Engineer: The target is the mycothiol-dependent maleylpyruvate isomerase metal-binding domain-containing protein from an Anaerolineae bacterium.

Target sequence: MNPTDVLKYGHSFVTRTIDGLPFSNWEAAGVCGVWSVKDIIGHLAAYELMLTEVLAPFSGLRIESKIMPQIGQVGVAAFNDAQAASRQNLTPQQALTEYTNNFTYNQETVVPKIPAATWSQVGTLPWYGAEYSLDDYIVYSFYGHKREHSAEINVFKDRLKSG

Starting nanobody, numbered sequentially like the target: QVQLQESGGGLVQAGESLRLSCAASGGISSIYTMGWFRQAPGKEREFVASILVDLGYTYAMDFVKGRFTISRDNSKNTLYLQMNSLKPEDTAVYYCAASPLVGIITRPEDYDYWGQGTQVTVSS

The predicted pose of the binder on its target:
């Protein structure tokens, strides 16, 4: 599997889904639980920061790790809520810009530095599971994750049409 | 117009610490990322660290084992770079930079505003 393509097409689902959705609609709550579209995009931006930290050891980059220890301390649900809260004052455009910049850094700088053989080795993230590779990690936790949130946004868009 | 002024550079011996400061003024309400770069003689500007202003998230390329820490004092609009355990290879002009872009941005062209730089020289 080509990791660059997996991440590119996950991103493409997000961008295609939000394309043509006016920013005035991004503030409406209740798209994912209490979250708005803006909250979902900020959540995805935070996960791109997590991906940078997770992949950096395999790329030869020295990146300070802050997100994984925080998740270990407070758990995923509390981490997600804190990341959404910390971004509450961003505009929809700023949230989209952050997500795009974080994604682009991973796509253009981090991913290309990881050897092809490293992607397919199992057990490289022991905390994720000894039977899984980095390929599995990005497929399930990033590609699949972006598709799930894109589906939630599409349900919201259908509600806007039916009033 | 955003204006950036670095201070705190100088000559130090290997193993010592310095704290660089960068005072920001002007249209700073439009700035969402600030960072430090460095340029050794004959080399290109090299990204060191950045901070997402409103989020407080820091992103640092610590070239040697966690020695540099970026921080910001929001009340003073001042960016800091704490440099510990300095080595001769850290010798460079250090630049403060600012951008209206949000997110991880590490290329000099991503930053719109630059200070004049402050010299750090580390002798052995």
């Amino acid at each position: 599997m080509n990791p660059t393509d997996v991440l590119k097409y996950g991103h493409s689902f997000v961008t295609r889904t939000i394309d043509g959705l006016p920013f005035s609609n991004w503030e409406a709550a209740g798209v994912c639980g209490v979250w708005s579209v803006k909250d979902i995009i900020g959540h995805l931006a935070a996960y791109e920061l997590m991906l940078t930290e997770v992949l950096a050891p395999f790329s030869g980059l020295r990146i300070e790790s802050k997100i994984m220890p925080q998740i270990g301390q407070v758990g995923v649900a509390a981490f997600n809520d804190a990341q959404a809260a910390s971004r509450q004052n961003l505009t929809p455009q700023q949230a989209l810009t952050e997500y795009t910049n974080n994604f682009t850094y991973n796509q253009e700088t981090v991913v290309p530095k990881i050897p092809a053989a490293t992607w397919s080795q199992v057990g490289t993230l022991p905390w994720y599971g000894a039977e899984y590779s980095l390929d599995d990690y990005i497929v399930y936790s990033f590609y699949g994750h972006k598709r799930e949130h894109s589906a939630e946004i599409n349900v919201f868009k259908d509600r806007l049409k039916s009033g | 117009q955003v204006q950036l002024q670095e201070s705190g550079g100088g000559l130090v011996q290997a193993g010592e610490s310095l704290r660089l400061s960068c005072a920001a003024s002007g249209g700073i309400s439009s700035i969402y990322t600030m960072g430090w770069f460095r340029q050794a003689p004959g080399k290109e500007r090299e990204f060191v660290a950045s901070i997402l202003v409103d989020l407080g998230y820091t992103y640092a390329m610590d070239f040697v084992k966690g020695r540099f820490t970026i921080s910001r004092d929001n009340s003073k609009n001042t960016l800091y770079l704490q440099m510990n355990s300095l080595k001769p290879e850290d010798t460079a002009v250090y630049y403060c930079a600012a951008s209206p872009l949000v997110g991880i941005i590490t290329r000099p062209e991503d930053y719109d505003y630059w200070g004049q730089g402050t010299q750090v020289t580390v002798s052995s």

Analyst: Every structure and effect on binding here is a computed prediction, not a measurement.

Engineer: Tell me whether Y32→H + L52→I + V102→P in the nanobody affects binding.

Analyst: It seems to: predicted binding improves greatly, making this the running best. In CDR1, H32 keeps tyrosine's hydrogen bond to target Q94. In CDR2, I52 now packs against target L49. In CDR3, P102 retains the backbone hydrogen bond to target N101 and extends its packing from E98 to Q94 and T97. Broader packing may explain the shared gain.

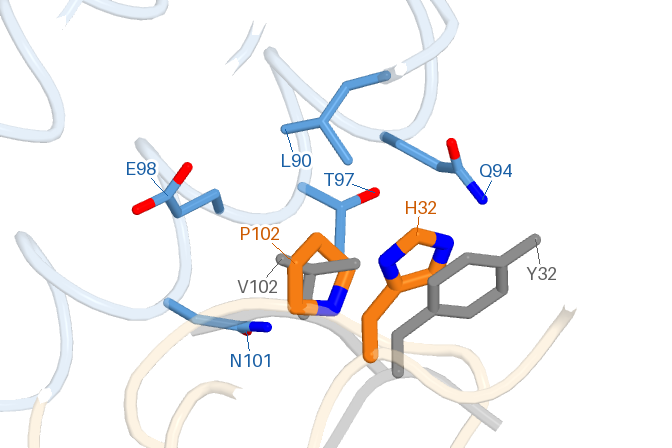
V102→P and Y32→H near target Q94, T97, E98 and N101, with old side chains gray, new ones orange and target residues blue. Throughout, dashed lines are the polar contacts of just the one model drawn; some don't hold up in repeat predictions, and the text doesn't count them.

Engineer: What consequence does H32→Y + P102→V + I104→Y have?

Analyst: Predicted binding becomes much weaker, with no reliable pose. Two mutations restore starting residues. The third replaces I104, which sits against target L49 and Y105 and hydrogen-bonds through its backbone to N102. Tyrosine may be too bulky there.

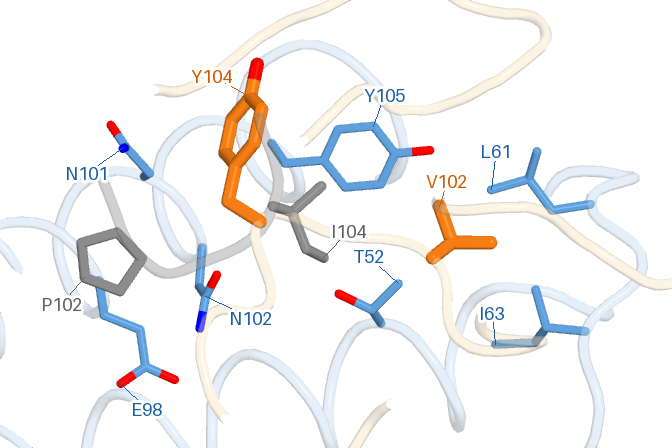
I104→Y and P102→V near target E98, N101, N102 and Y105.

Engineer: After I52→E + P102→M + I104→L, does binding go down?

Analyst: Yes, it is predicted to fall sharply, and the placement becomes uncertain. Glutamate puts a charge where isoleucine met the target's nonpolar L49, methionine removes proline's rigidity, and leucine branches differently from isoleucine. Any of these could contribute.

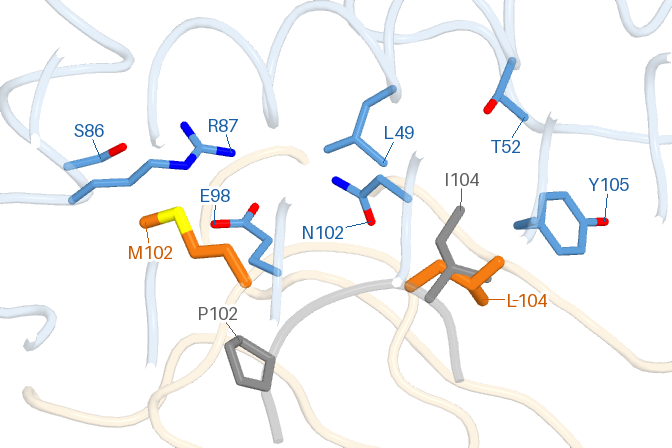
I104→L and P102→M near target L49, E98, N102 and Y105.

Engineer: Would G56→D + Y59→V + I104→P be a gain or a loss?

Analyst: A large predicted loss, without a convincing complex. G56 had a backbone hydrogen bond to target K66, and Y59 lay against target I63 and Y105. Valine has less reach, while proline at 104 lacks a backbone NH and may disturb the bond to target N102.

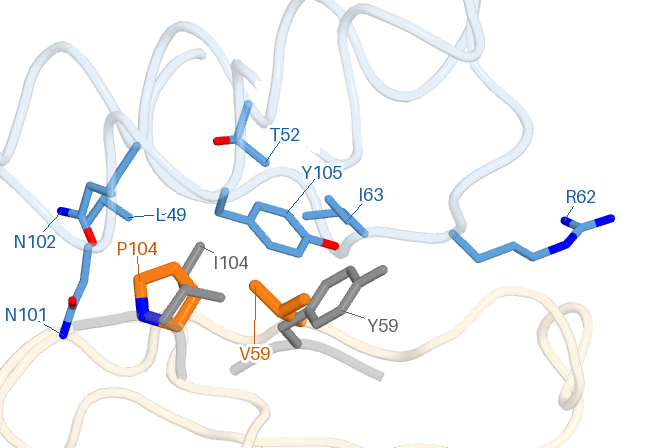
I104→P and Y59→V near target L49, I63, N102 and Y105.

Engineer: How does I52→F + Y59→E affect recognition of the target?

Analyst: Predicted recognition suffers badly, and no dependable pose emerges. Phenylalanine may crowd target L49, and glutamate seems a poor partner for the largely nonpolar surface of target I63 and Y105.

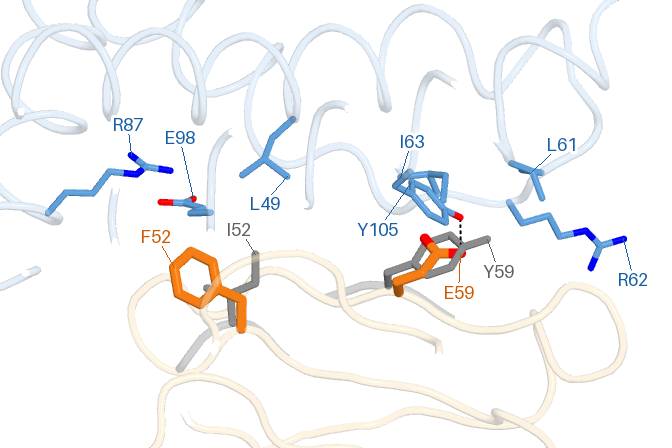
Y59→E and I52→F near target L49, I63 and Y105.

Engineer: Tell me whether Y57→F + T106→I changes binding.

Analyst: It seems to: predicted binding improves, and this becomes the running best. Y57 lay against target L49 and E53, whereas F57 nestles among L49, T52, I63 and I67. Shedding the hydroxyl plausibly suits that hydrophobic patch. I106, like threonine, contacts target Y105.

Binder T58 and A60 also gain backbone hydrogen bonds to target E64 and R62, pairing with a strand. Meanwhile, binder Y59 loses its I63 packing and Y105 hydrogen bond, and binder L55 leaves R87.

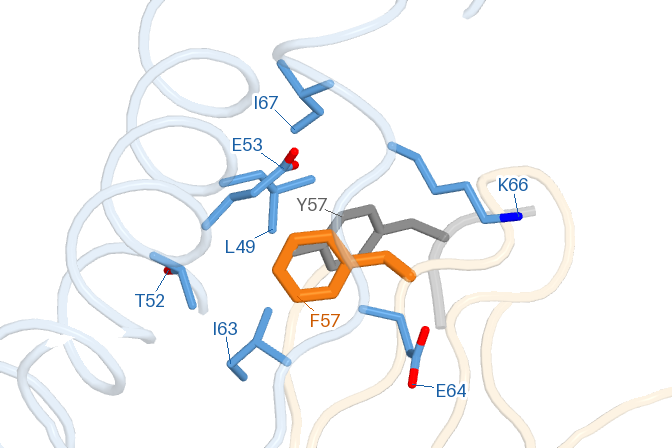
Y57→F near target L49, T52, E53, I63 and I67.

Engineer: What does Y59→R + L101→D + I105→A do?

Analyst: Predicted binding becomes much weaker. R59 gains a hydrogen bond to target T52, and D101 packs against target T97. But A105 loses isoleucine's contact with target N101, and the strand pairing with R62 and E64 disappears. Those losses may outweigh the additions.

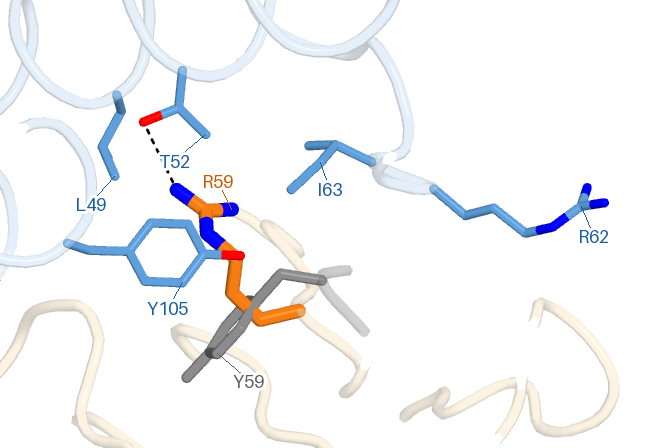
Y59→R near target T52, R62, I63 and Y105.

Engineer: Does binding drop after H32→N + L55→N + P100→K?

Analyst: Yes, steeply in the prediction. Binder positions 32 and 100 have no consistent target contact before or after, and 55 only grazes target L49 either way. The contacts don't explain this result.

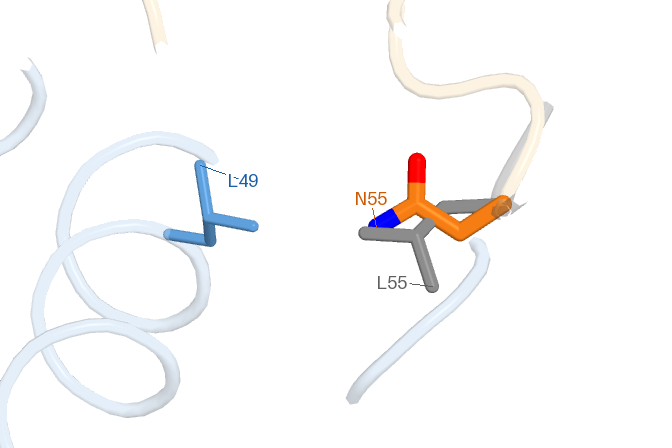
L55→N near target L49.

Engineer: Is F57→I + T58→A a gain or a loss?

Analyst: A large predicted loss. I57 keeps only target I67 from the patch the ring covered. A58 loses the hydrogen bonds to target E64, and binder A60 loses its bond to R62. The ring's coverage and the strand pairing may support each other.

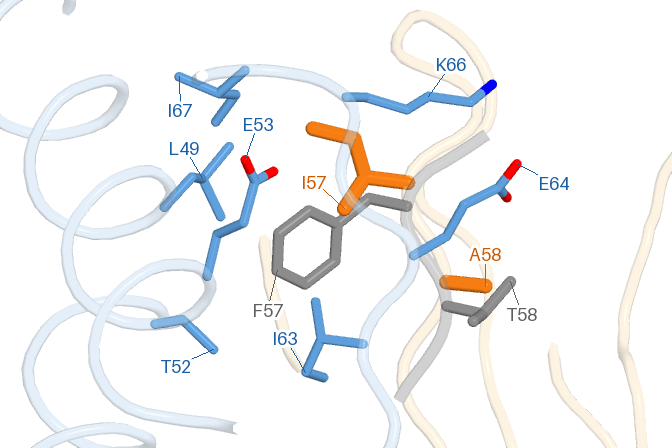
F57→I and T58→A near target L49, T52, I63, E64 and I67.

Engineer: What happens to recognition with F57→Y + T58→V + G103→A?

Analyst: It is predicted to suffer greatly, with no trustworthy pose. The hydroxyl returns at 57, while valine removes the one that bonded to target E64's backbone. Alanine adds bulk where G103 skims target E98, N101 and N102, possibly a tight spot.

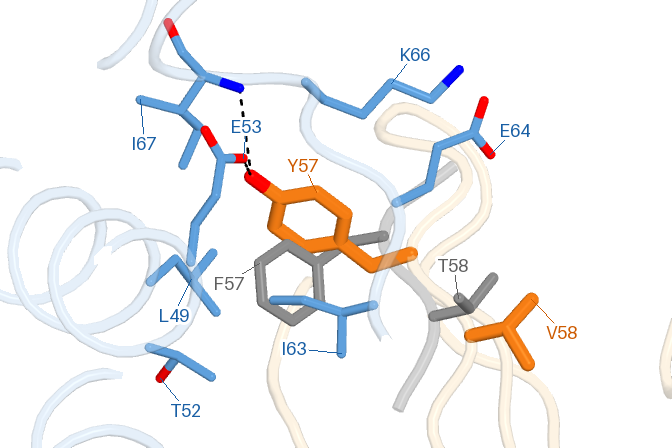
F57→Y and T58→V near target L49, I63, E64 and I67.

Engineer: Tell me whether G56→W + T58→L + L101→F affects binding.

Analyst: It seems to: predicted binding weakens. W56 reaches target Q70, and F101 rests against target Q94 and T97. However, L58 touches target E64 without hydrogen bonding, binder A60 loses its bond to R62, and binder F57 leaves I67. The extra packing apparently cannot compensate.

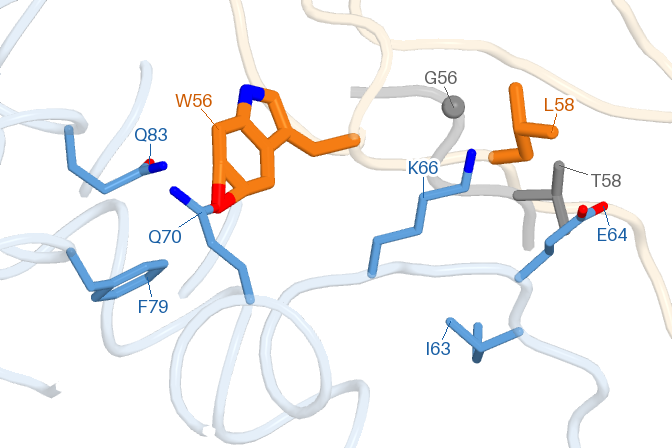
T58→L and G56→W near target E64, K66 and Q70.

Engineer: What follows from T58→N + Y59→F + I104→P?

Analyst: Predicted binding becomes much weaker, and the pose is unresolved. Y59 was only in light contact, but T58 paired with target E64, and I104 bridged target L49 and Y105. Proline at 104 is again a suspect, though never tried alone.

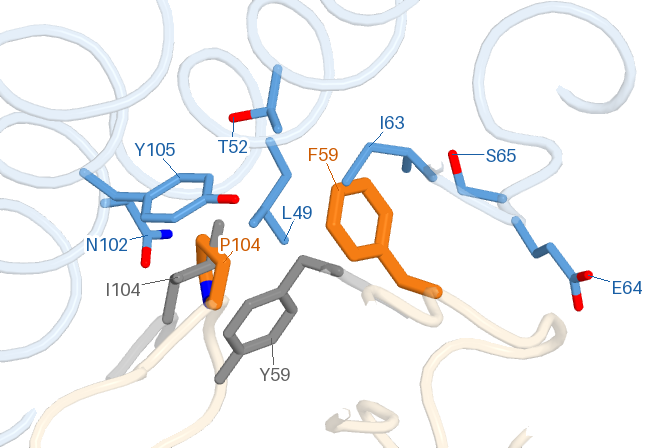
I104→P and Y59→F near target L49, I63, N102 and Y105.

Engineer: After G56→Q + T58→H + Y59→L, does binding go down?

Analyst: No, it stays about level in the prediction, so the running best stands. Q56 remains peripheral, L59 packs against target I63 and Y105, and H58 preserves the backbone bond to target E64. That bond may matter more than threonine itself.

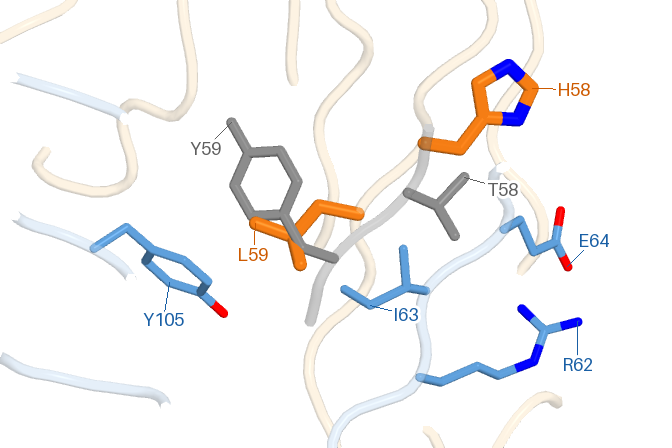
T58→H and Y59→L near target R62, I63, E64 and Y105.

Engineer: Would Y59→K + P102→S be a gain or a loss?

Analyst: Neither, as predicted, and the running best stays. K59 makes no lasting contact. S102 gives up proline's packing, and its backbone bonds to target N102 instead of N101. The pose shifts: binder T58 loses its backbone pairing and I52 leaves target L49, while binder L55 picks up L49 and I67, perhaps compensating.

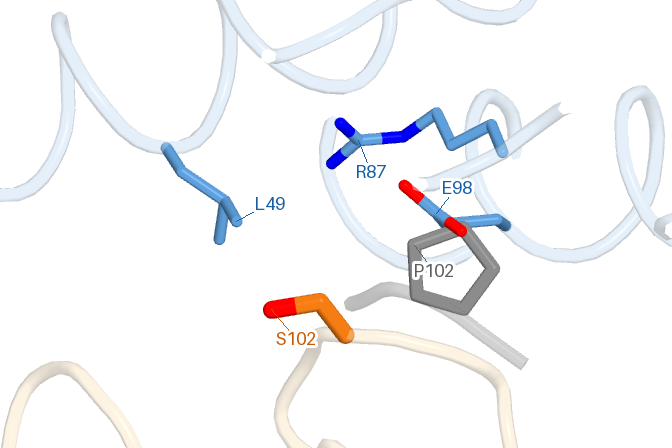
P102→S near target L49, R87 and E98, with the old binder laid onto the new pose.

Engineer: How does L55→R + P100→E + Y111→F affect recognition?

Analyst: Predicted recognition improves greatly, giving a new running best. Leucine only brushed target L49, but R55 hydrogen-bonds to target Q83 and S86 and forms a salt bridge with E98. It also packs against target R87, despite their like charges. Binder positions 100 and 111 make no stable contact before or after, so arginine is the likeliest contributor, though it isn't isolated.

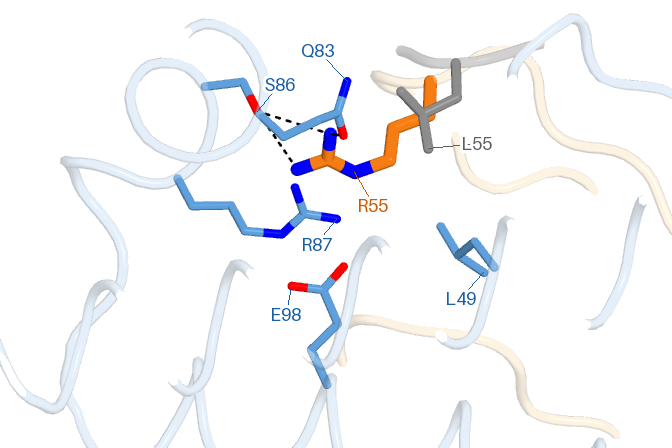
L55→R near target L49, Q83, S86, R87 and E98.

Engineer: Tell me whether G56→L + I105→M alters binding.

Analyst: It seems to: predicted binding weakens. L56 gains little, and M105 only grazes target N101, where isoleucine packed. Binder R55 now touches target L49 and loses its bonds to Q83 and S86, suggesting those bonds are sensitive to nearby changes.

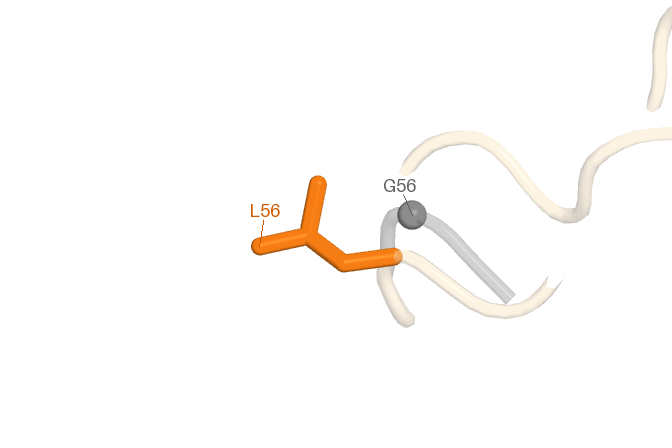
G56→L, with no target residue close enough to draw.

Engineer: What consequence does R55→S + G56→A + F57→Y have?

Analyst: Predicted binding becomes much weaker. Serine loses arginine's whole polar network, probably for lack of reach and charge. A56 gains a backbone bond to target K66. Y57 bonds to target L49's backbone but no longer packs against T52 or S65.

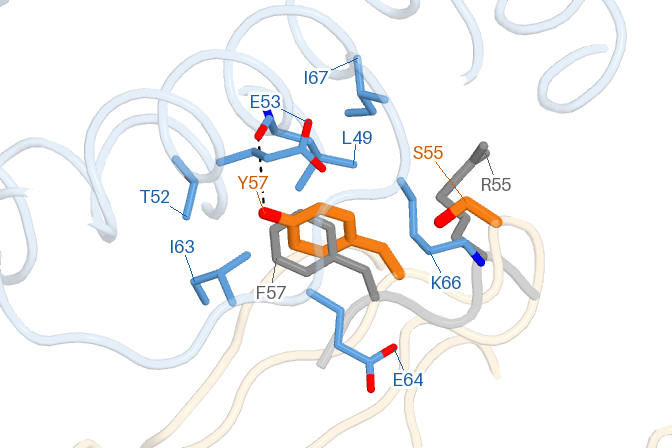
F57→Y and R55→S near target L49, T52, I63, K66 and I67.

Engineer: Does binding fall with F57→G + G103→K?

Analyst: Yes, heavily in the prediction, leaving no credible pose. Glycine removes the ring covering the target's hydrophobic patch, while lysine may crowd target E98, N101 and N102.

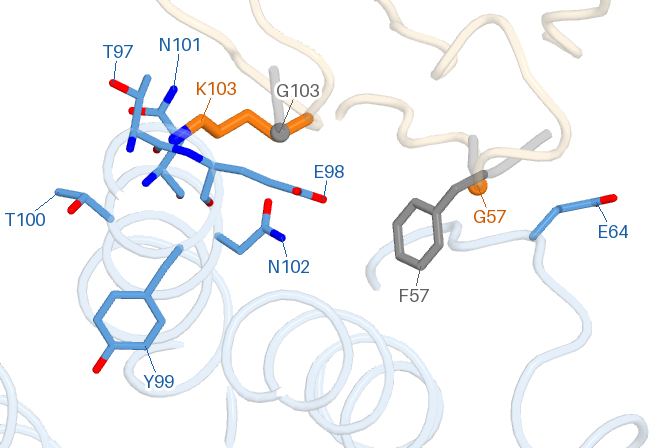
F57→G and G103→K near target E64, E98, N101 and N102, with the variant laid onto the earlier pose.

Engineer: Which design is best overall?

Analyst: The one carrying Y32→H + L52→I + L55→R + Y57→F + P100→E + V102→P + T106→I + Y111→F. Its modelled interface is confident, and it is predicted to bind far better than the start.

Final sequence: QVQLQESGGGLVQAGESLRLSCAASGGISSIHTMGWFRQAPGKEREFVASIIVDRGFTYAMDFVKGRFTISRDNSKNTLYLQMNSLKPEDTAVYYCAASELPGIIIRPEDFDYWGQGTQVTVSS

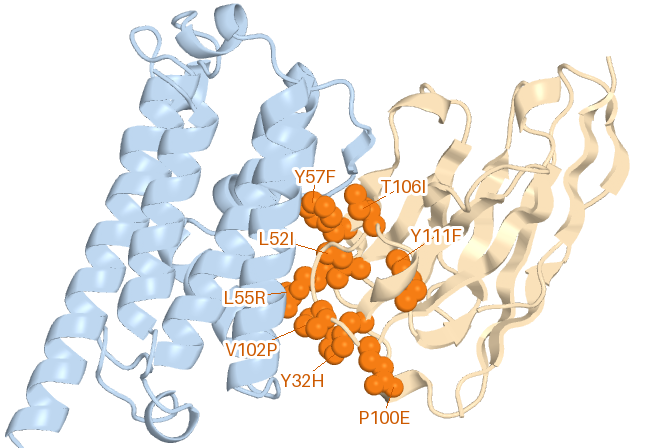
The final complex, with the target pale blue, the binder pale orange and side chains that differ from the start as orange spheres.

Engineer: What does this target want from a binder?

Analyst: The predictions favor hydrophobic coverage with polar anchors alongside. In CDR2, they favor phenylalanine at 57 against target L49, T52, I63 and I67, isoleucine at 52 beside L49, and a long, positive arginine at 55 reaching Q83, S86 and E98. The backbone at binder 58 and 60 pairs with target E64 and R62, and framework D62 adds a salt bridge to target K113.

In CDR3, they favor proline at 102 against target Q94, T97 and E98, although a serine variant holds level. Isoleucines at 104, 105 and 106 cover target L49, N101 and Y105. Binder positions 56 and 59 tolerate some substitutions.

They disfavor shrinking binder 57, enlarging G103, replacing I104, or disrupting the strand pairing or R55's bonds without compensation. Because the mutations come in groups, each single-position preference remains an inference.